Interviewer: What surface of the target does the binder cover?

Designer: A mostly helical, heavily charged face, plus a neighbouring loop, on a DUF1858 domain-containing protein from Eubacteriales. The binder is a nanobody. All structures and binding effects here are computed, not measured in a laboratory.

Interviewer: The target sequence is: MDLKRNQITVGELLDHPGARAVFQRRFPMLMKHPMLGAARTITLEQILSVAQAYVPQKKIDETLSELRRA

The starting nanobody is: EVQLVESGGGLVQPGGSLRLSCAASGFLIKNNYSIGWVRRAPGKGEELVARLRPYDGSTSYADSVKGRFTISADISKNTAYLQMNSLRVEDTAVYYCAKSANGDLYDESDFLYWGQGTLVTVSS

Structure prediction before any mutation:
């Protein structure tokens, strides 16, 4: 799918069945977070800025590559 | 944190020149990545303008810019450049620097990280 130079939003990703499945598989605990619905306007770029402090770079890159193909 | 910061955009007359810079942090350009420039003109989709593979120094260009634009990198400054010569009104766009995955990932042709973009306006 088109990630819009990482400007795609959480809402757009969650509404896409393929992208939703990628996140459910790779980050299942995140998908259960009670605040997930409130974060729908946050962009993928903003998430990546935070995620790089806590998630191995290889896992982030693999996730991005899989999302692009979803 | 991987970041790409573009600079050097501005207003220029047709026939003029600009050099765009892309300062990279959180990774080294010398590693097995592709670095590229993608532009988005008003009312148009994205166009891959130029790509550099630092591993072997190979480059490629869109037909629309071939002979006028040159992509390069300065490894010591961890910075990529786009030299734009003989600019035309049609080159007006936001220019984005982008990076592929590490060369250890088999999908190295896909751009995964992007800068914020720098506006180039070519007008009389």
């Amino acid at each position: 799918m088109d990630l819009k130079r990482n400007q795609i939003t959480v809402g757009e990703l969650l509404d896409h069945p393929g992208a939703r499945a990628v996140f459910q598989r790779r980050f299942p605990m995140l998908m259960k977070h009670p605040m997930l619905g409130a974060a729908r306007t946050i962009t993928l770029e903003q998430i990546l800025s935070v995620a790089q402090a806590y998630v191995p770079q290889k896992k982030i890159d693999e996730t991005l590559s899989e999302l692009r193909r979803a | 944190e991987v970041q790409l910061v573009e600079s050097g955009g501005g207003l220029v007359q047709p026939g003029g020149s600009l050099r765009l810079s892309c300062a990279a942090s959180g990774f080294l350009i010398k590693n097995n990545y592709s670095i590229g420039w993608v532009r988005r003109a008003p009312g148009k989709g994205e166009e891959l303008v130029a790509r550099l593979r630092p591993y072997d120094g190979s480059t490629s260009y869109a037909d629309s810019v071939k002979g006028r634009f040159t992509i390069s990198a300065d490894i010591s400054k961890n910075t990529a450049y786009l030299q734009m010569n003989s600019l035309r009104v049609e080159d007006t766009a936001v220019y984005y620097c982008a990076k592929s995955a590490n060369g250890d990932l088999y999908d190295e042709s896909d751009f995964l990280y992007w800068g914020q973009g720098t506006l180039v306006t070519v007008s009389s």

Numbering runs sequentially along each chain, without an antibody scheme. What touches what?

Designer: The nanobody's CDR3 loop meets target N6 and the helix from Q57 to R69. In its framework, E46, Y96 and W114 surround target R5, while E1 and V2 lie by target S49 and Q52. This is our first working design, and each nanobody mutant is compared with the working design of the moment.

Interviewer: Take L to S at position 105, D to Y at 107 and L to I at 112, all in CDR3. Stronger or weaker?

Designer: Much weaker, by prediction. Binder L112 rests against target D61, L64 and S65, and makes a backbone hydrogen bond to N6. Binder L105 and D107 only graze target E62 and R69. The mutant has no reliable placement, so its contacts are unknown.

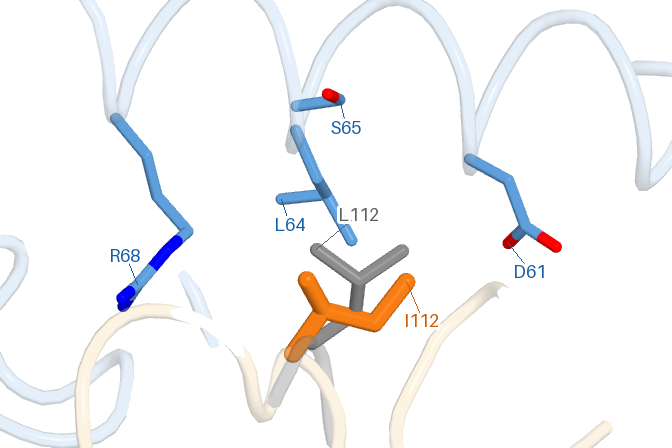
L to I at position 112 on the earlier pose, near target D61, L64 and S65, with the old side chain gray, the new one orange and target residues blue. Dashes in these pictures mark polar contacts in a single prediction; a bond that most other predictions lack is treated as absent in the text.

Interviewer: Characterise L to Y at position 105, again with D to Y at 107 and L to I at 112.

Designer: Very unfavourable for predicted binding, with no dependable pose. Small and large residues at 105 fare alike, so the shared mutations, or the loss of leucine 105 itself, may be responsible.

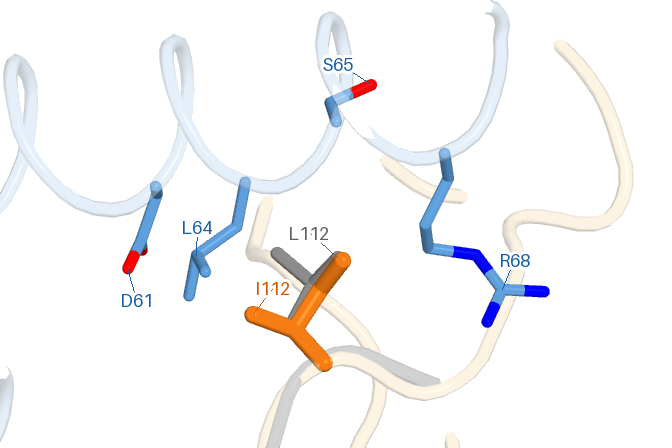
L to I at position 112 on the earlier pose, beside target D61, L64, S65 and R68.

Interviewer: Do D to Q at position 110, F to Y at 111 and L to V at 112 improve binding?

Designer: No, it is predicted to fall sharply, and the pose is uncertain. Binder D110 forms salt bridges with target R68 and R69, which neutral glutamine cannot. Binder F111, which brushes target R68, gains a hydroxyl, and valine shortens the side chain at 112. Any of these could contribute.

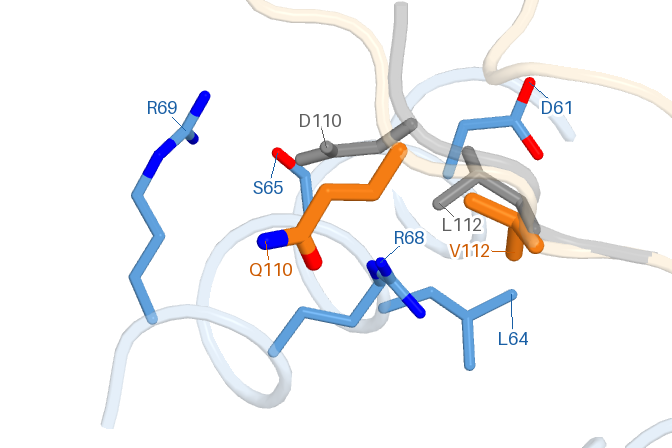
L to V at position 112 and D to Q at 110 on the earlier pose, near target L64, R68 and R69.

Interviewer: Y to K at position 113, in CDR3: stronger or weaker?

Designer: Far weaker in the model. The tyrosine hydrogen-bonds to target Q57 and D61 and lies against D61 and L64. Lysine could in principle pair with that aspartate, yet no clear pose emerges, suggesting that charge cannot replace the ring and hydroxyl.

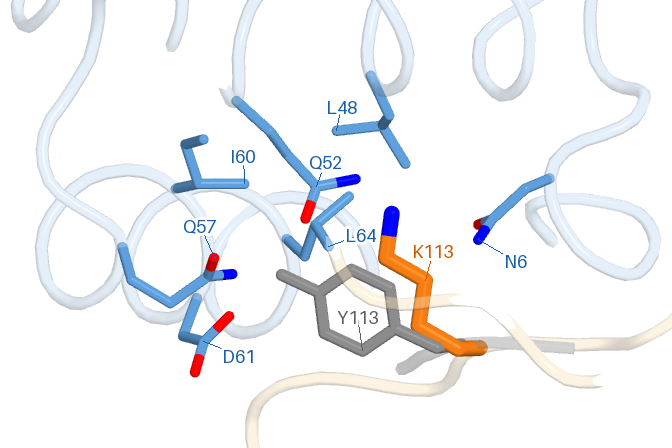
Y to K at position 113 on the earlier pose, near target Q57, D61 and L64.

Interviewer: What is the effect of Y to D at position 113?

Designer: Predicted binding suffers greatly, with no settled pose. Aspartate is probably too short to make the tyrosine's contacts, and it brings a like charge toward target D61.

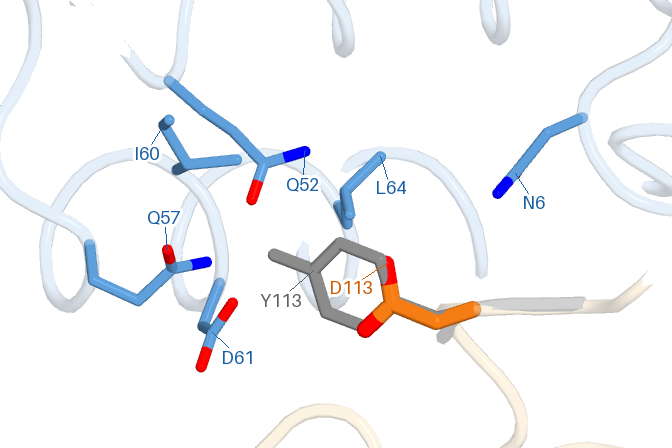
Y to D at position 113 on the earlier pose, near target Q57, D61 and L64.

Interviewer: Do N to E at position 102, L to R at 105 and D to W at 107 help?

Designer: No, modelled binding is much worse. The original CDR3 residues only skim target D61, E62 and R69, respectively, and the mutant cannot be placed reliably. Such light contacts don't explain so large a loss.

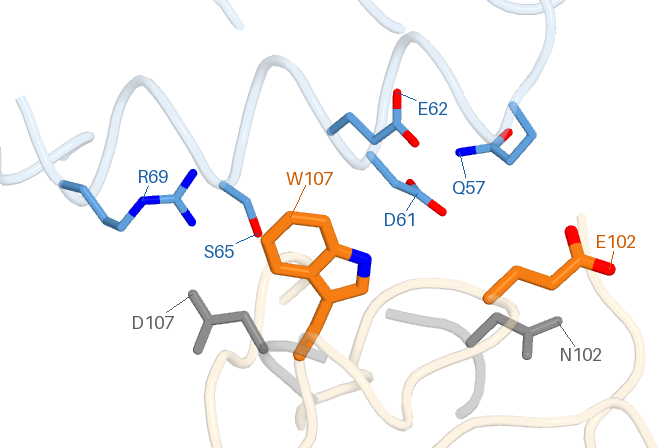
D to W at position 107 and N to E at 102, with target D61, E62 and R69.

Interviewer: Y to K at position 55, in CDR2: stronger or weaker?

Designer: Stronger, by prediction, so K55 joins the working design. Neither residue keeps a steady contact with the target, leaving the gain unexplained.

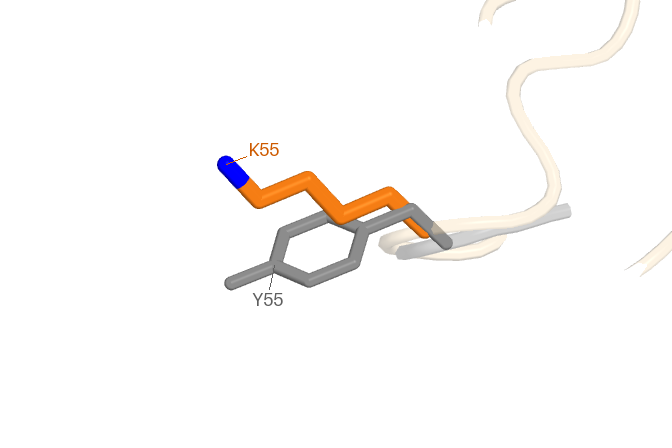
Y to K at position 55, with no target residue close enough to draw.

Interviewer: Characterise N to Y at position 102, F to E at 111 and L to F at 112.

Designer: Strongly unfavourable in the prediction, with no trustworthy pose. Binder positions 102 and 112 both gain bulky rings near target D61, while 111 trades a ring for a charge. Crowding or a distorted CDR3 is plausible.

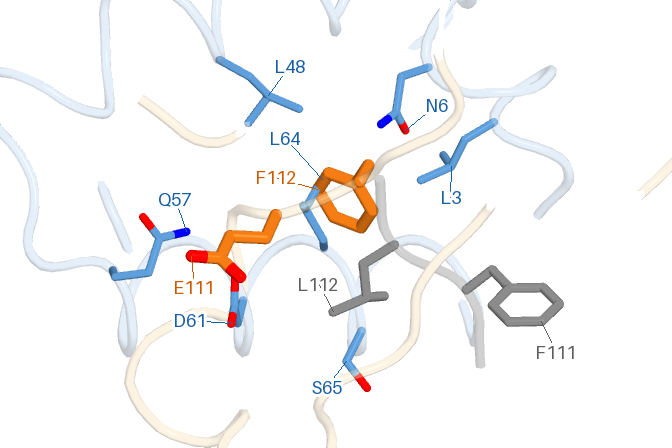
L to F at position 112 and F to E at 111 on the earlier pose, with target N6, D61 and L64.

Interviewer: Does L to Y at position 112 alone improve binding?

Designer: No, expected binding drops steeply, and the mutant's placement is unclear. Leucine fits against target D61 and L64. Since mutants carrying isoleucine, valine or phenylalanine also lose, its particular shape may matter more than hydrophobicity alone.

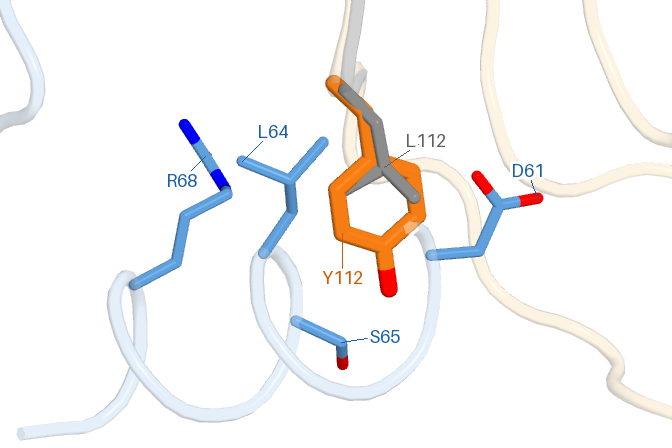
L to Y at position 112 on the earlier pose, near target D61, L64 and S65.

Interviewer: Y to P at position 113: stronger or weaker?

Designer: Much weaker as computed, without a convincing pose. Proline cannot supply the tyrosine's hydrogen bonds to target Q57 and D61, and it may also bend the backbone.

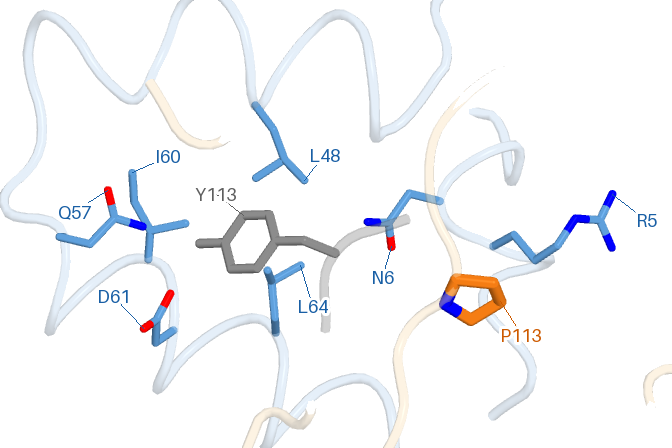
Y to P at position 113 on the earlier pose, near target Q57, D61 and L64.

Interviewer: What is the effect of L to K at position 105, S to D at 109 and D to L at 110?

Designer: Favourable: predicted binding improves, and all three enter the working design. Binder L105 lies against target K58 and D61 beforehand, whereas K105 has no steady partner, nor does either residue at 109. Binder L110 still leans on target R68 but cannot form the salt bridge, and binder E1 loses its packing against target S49. These losses don't account for the gain.

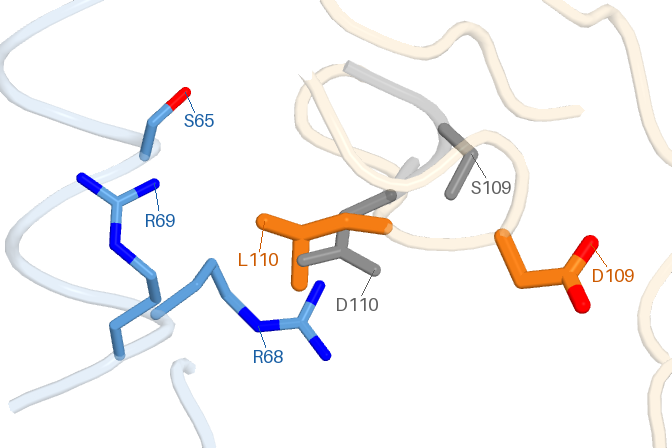
D to L at position 110 and S to D at 109, with target S65, R68 and R69.

Interviewer: Does N to A at position 32, in CDR1, help?

Designer: No, predicted binding stays about the same. Neither side chain steadily engages the target, and the working design keeps N32.

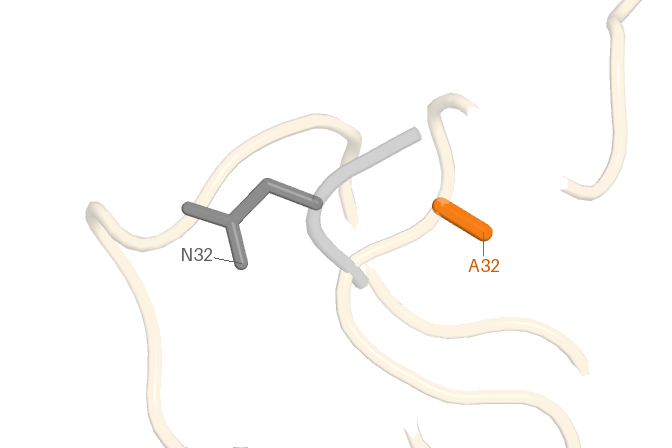
N to A at position 32, with the old binder laid onto the new pose and no target residue close enough to draw.

Interviewer: Y to K at position 106, L to T at 112 and Y to R at 113: stronger or weaker?

Designer: Far weaker in the model, with the pose unresolved. Binder Y106 rests on target S65, and binder L112 and Y113 both cover target L64. Polar or charged replacements probably suit that nonpolar spot poorly, though their effects can't be separated.

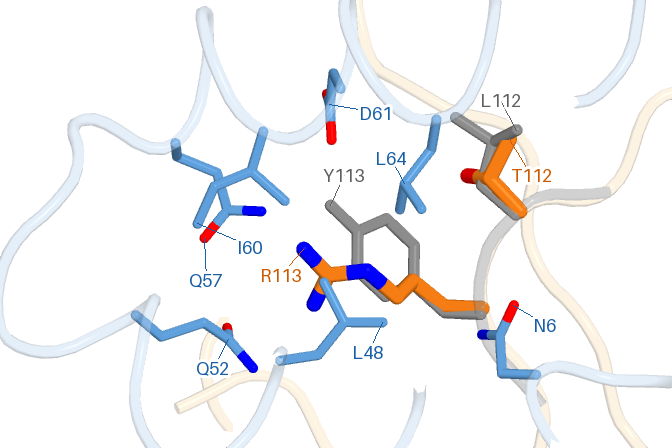
L to T at position 112 and Y to R at 113 on the earlier pose, near target Q57, D61 and L64.

Interviewer: Characterise Y to D at position 106.

Designer: Neutral: computed binding is about unaltered, and Y106 stays. The ring's contact with target S65 gives way to glancing contacts with S65 and R69, so it seems to contribute little in this design.

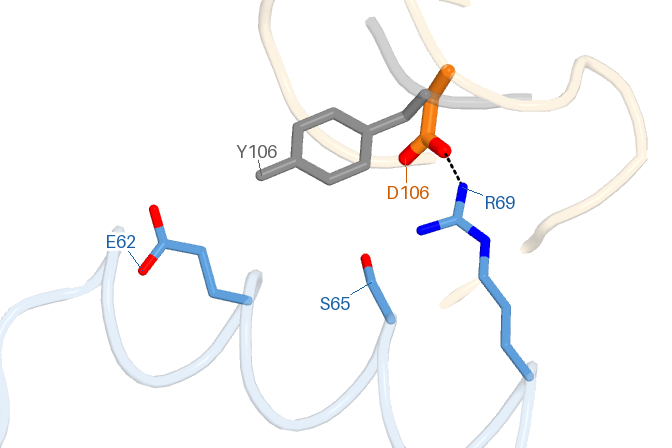
Y to D at position 106, with target E62, S65 and R69.

Interviewer: Does F to D at position 111 improve binding?

Designer: No, it is predicted to be far worse, with no secure pose. Binder F111 makes a backbone hydrogen bond to target R68 here, which aspartate could in principle keep. Perhaps the ring supports the shape of CDR3, but the contacts don't establish that.

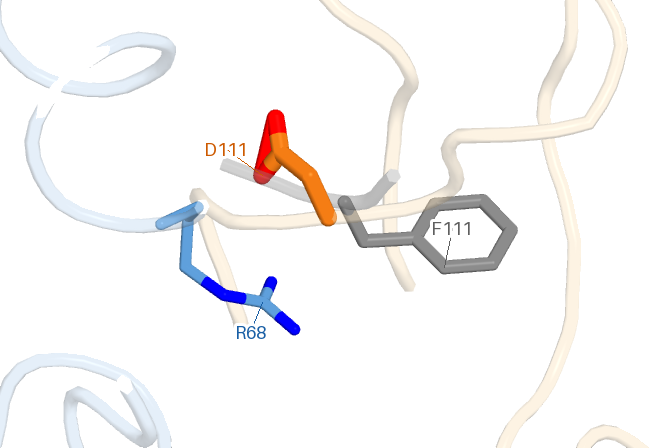
F to D at position 111 on the earlier pose, beside target R68.

Interviewer: R to Y at position 53, N to Y at 102 and L to E at 110: stronger or weaker?

Designer: Much weaker, by prediction, and the new contacts are unknown. Binder R53, in CDR2, has no steady target partner, N102 grazes target D61, and L110 meets target R68. Glutamate would seem to suit that arginine, so the cause remains open.

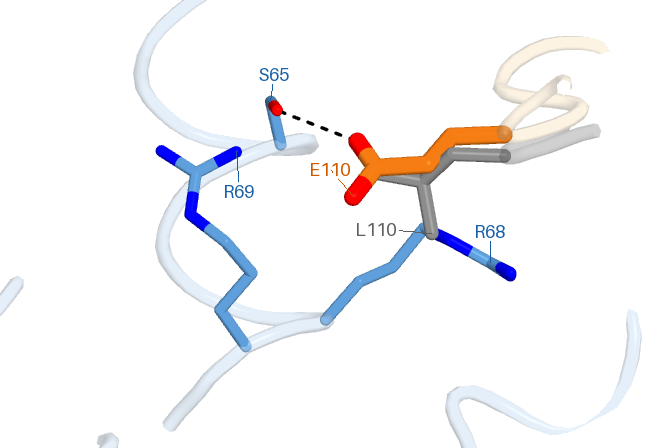
L to E at position 110, with target S65, R68 and R69.

Interviewer: What is the effect of N to H at position 102, L to R at 112 and Y to V at 113?

Designer: Modelled binding suffers badly, leaving no reliable pose. Arginine puts a charge where leucine meets target L64, and valine lacks the hydroxyl for target Q57 and D61. Either could hurt, as could the histidine near target D61.

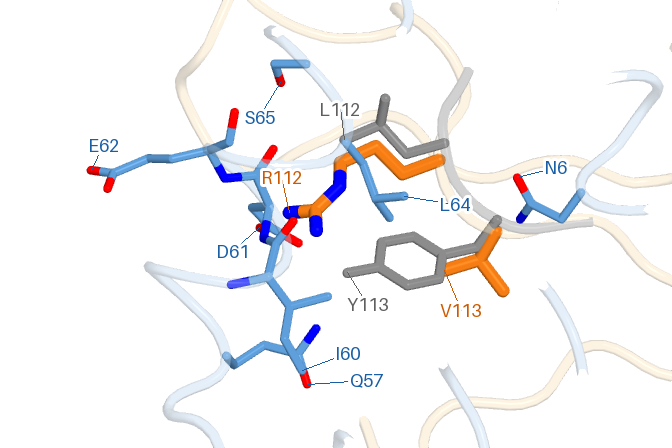
L to R at position 112 and Y to V at 113 on the earlier pose, near target Q57, D61 and L64.

Interviewer: Do G to Y at position 103, K to L at 105 and L to D at 110 help?

Designer: Yes, predicted binding rises greatly, and all three are kept. Binder positions 103 and 105 have no steady contacts beforehand. Now Y103 brushes target K58 and E62, and L105 settles against target D61, E62 and S65. Binder D110 swaps leucine's packing on target R68 for salt bridges to R68 and R69 and a hydrogen bond to S65. Binder E1, Y106 and L112 also gain packing against target S49, R69 and S65, respectively. Better fit and charge pairing probably contribute, but no mutation can take sole credit.

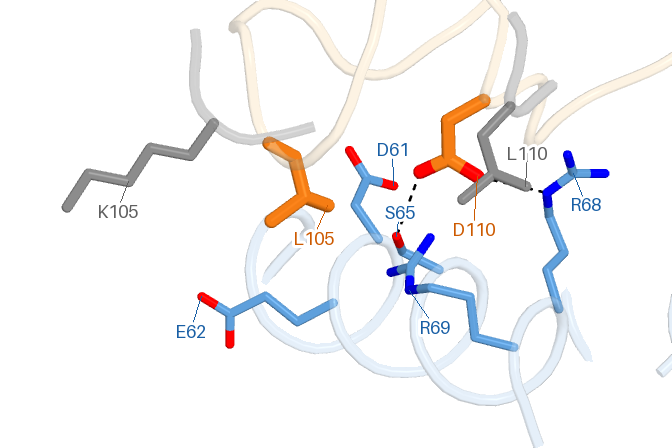
L to D at position 110 and K to L at 105, with target D61, E62, S65, R68 and R69.

Interviewer: A to Y at position 101, Y to E at 106 and F to I at 111: stronger or weaker?

Designer: Far weaker as computed, with no clear placement. Binder A101 sits against target D61, where tyrosine may not fit. The mutant also loses the rings of Y106, on target R69, and F111, just touching target R68, so the cause is uncertain.

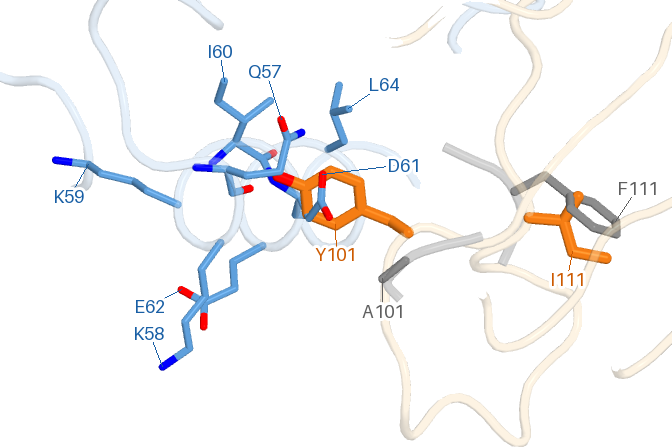
A to Y at position 101 and F to I at 111 on the earlier pose, with target Q57, K58, D61 and L64.

Interviewer: Which design comes out best overall?

Designer: The one that differs from the start by Y to K at position 55, G to Y at 103 and S to D at 109, with L105 and D110 restored. It is predicted to bind far better than the start, with a confidently modelled interface.

Its sequence is: EVQLVESGGGLVQPGGSLRLSCAASGFLIKNNYSIGWVRRAPGKGEELVARLRPKDGSTSYADSVKGRFTISADISKNTAYLQMNSLRVEDTAVYYCAKSANYDLYDEDDFLYWGQGTLVTVSS

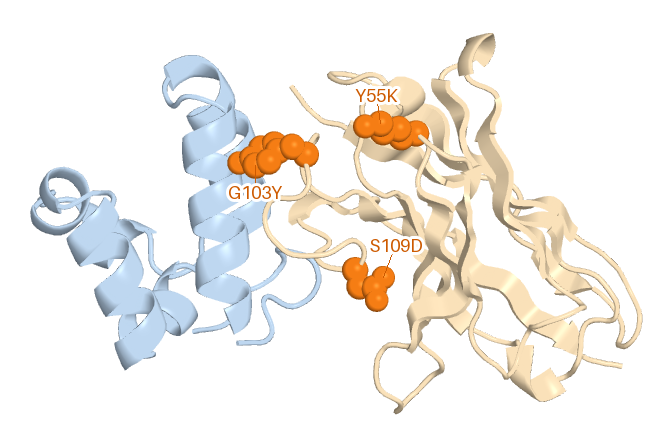
The whole final complex, with the target pale blue, the binder pale orange and side chains that differ from the start as orange spheres.

Interviewer: So what does this target want from a binder?

Designer: The predictions favour leucine at binder position 112 and tyrosine at 113, covering target D61 and L64, with the tyrosine hydrogen-bonding to Q57 and D61. They also favour keeping binder F111. Every mutant altering any of these three fares far worse, and each position has a single mutation to support that.

The best design also has leucine at 105 along the helix and aspartate at 110 facing target R68 and R69, though one improved mutant lacks both. Its framework holds target R5 with an acidic side chain and aromatic rings. Binder K55 helps in the model for unclear reasons, while Y103 and D109 are never assessed alone.

The predictions argue against charged residues at binder positions 111 to 113, a larger ring at 112 and proline at 113. More tentatively, since the evidence comes from combined mutations, they favour leaving binder A101, N102 and D107 as they are.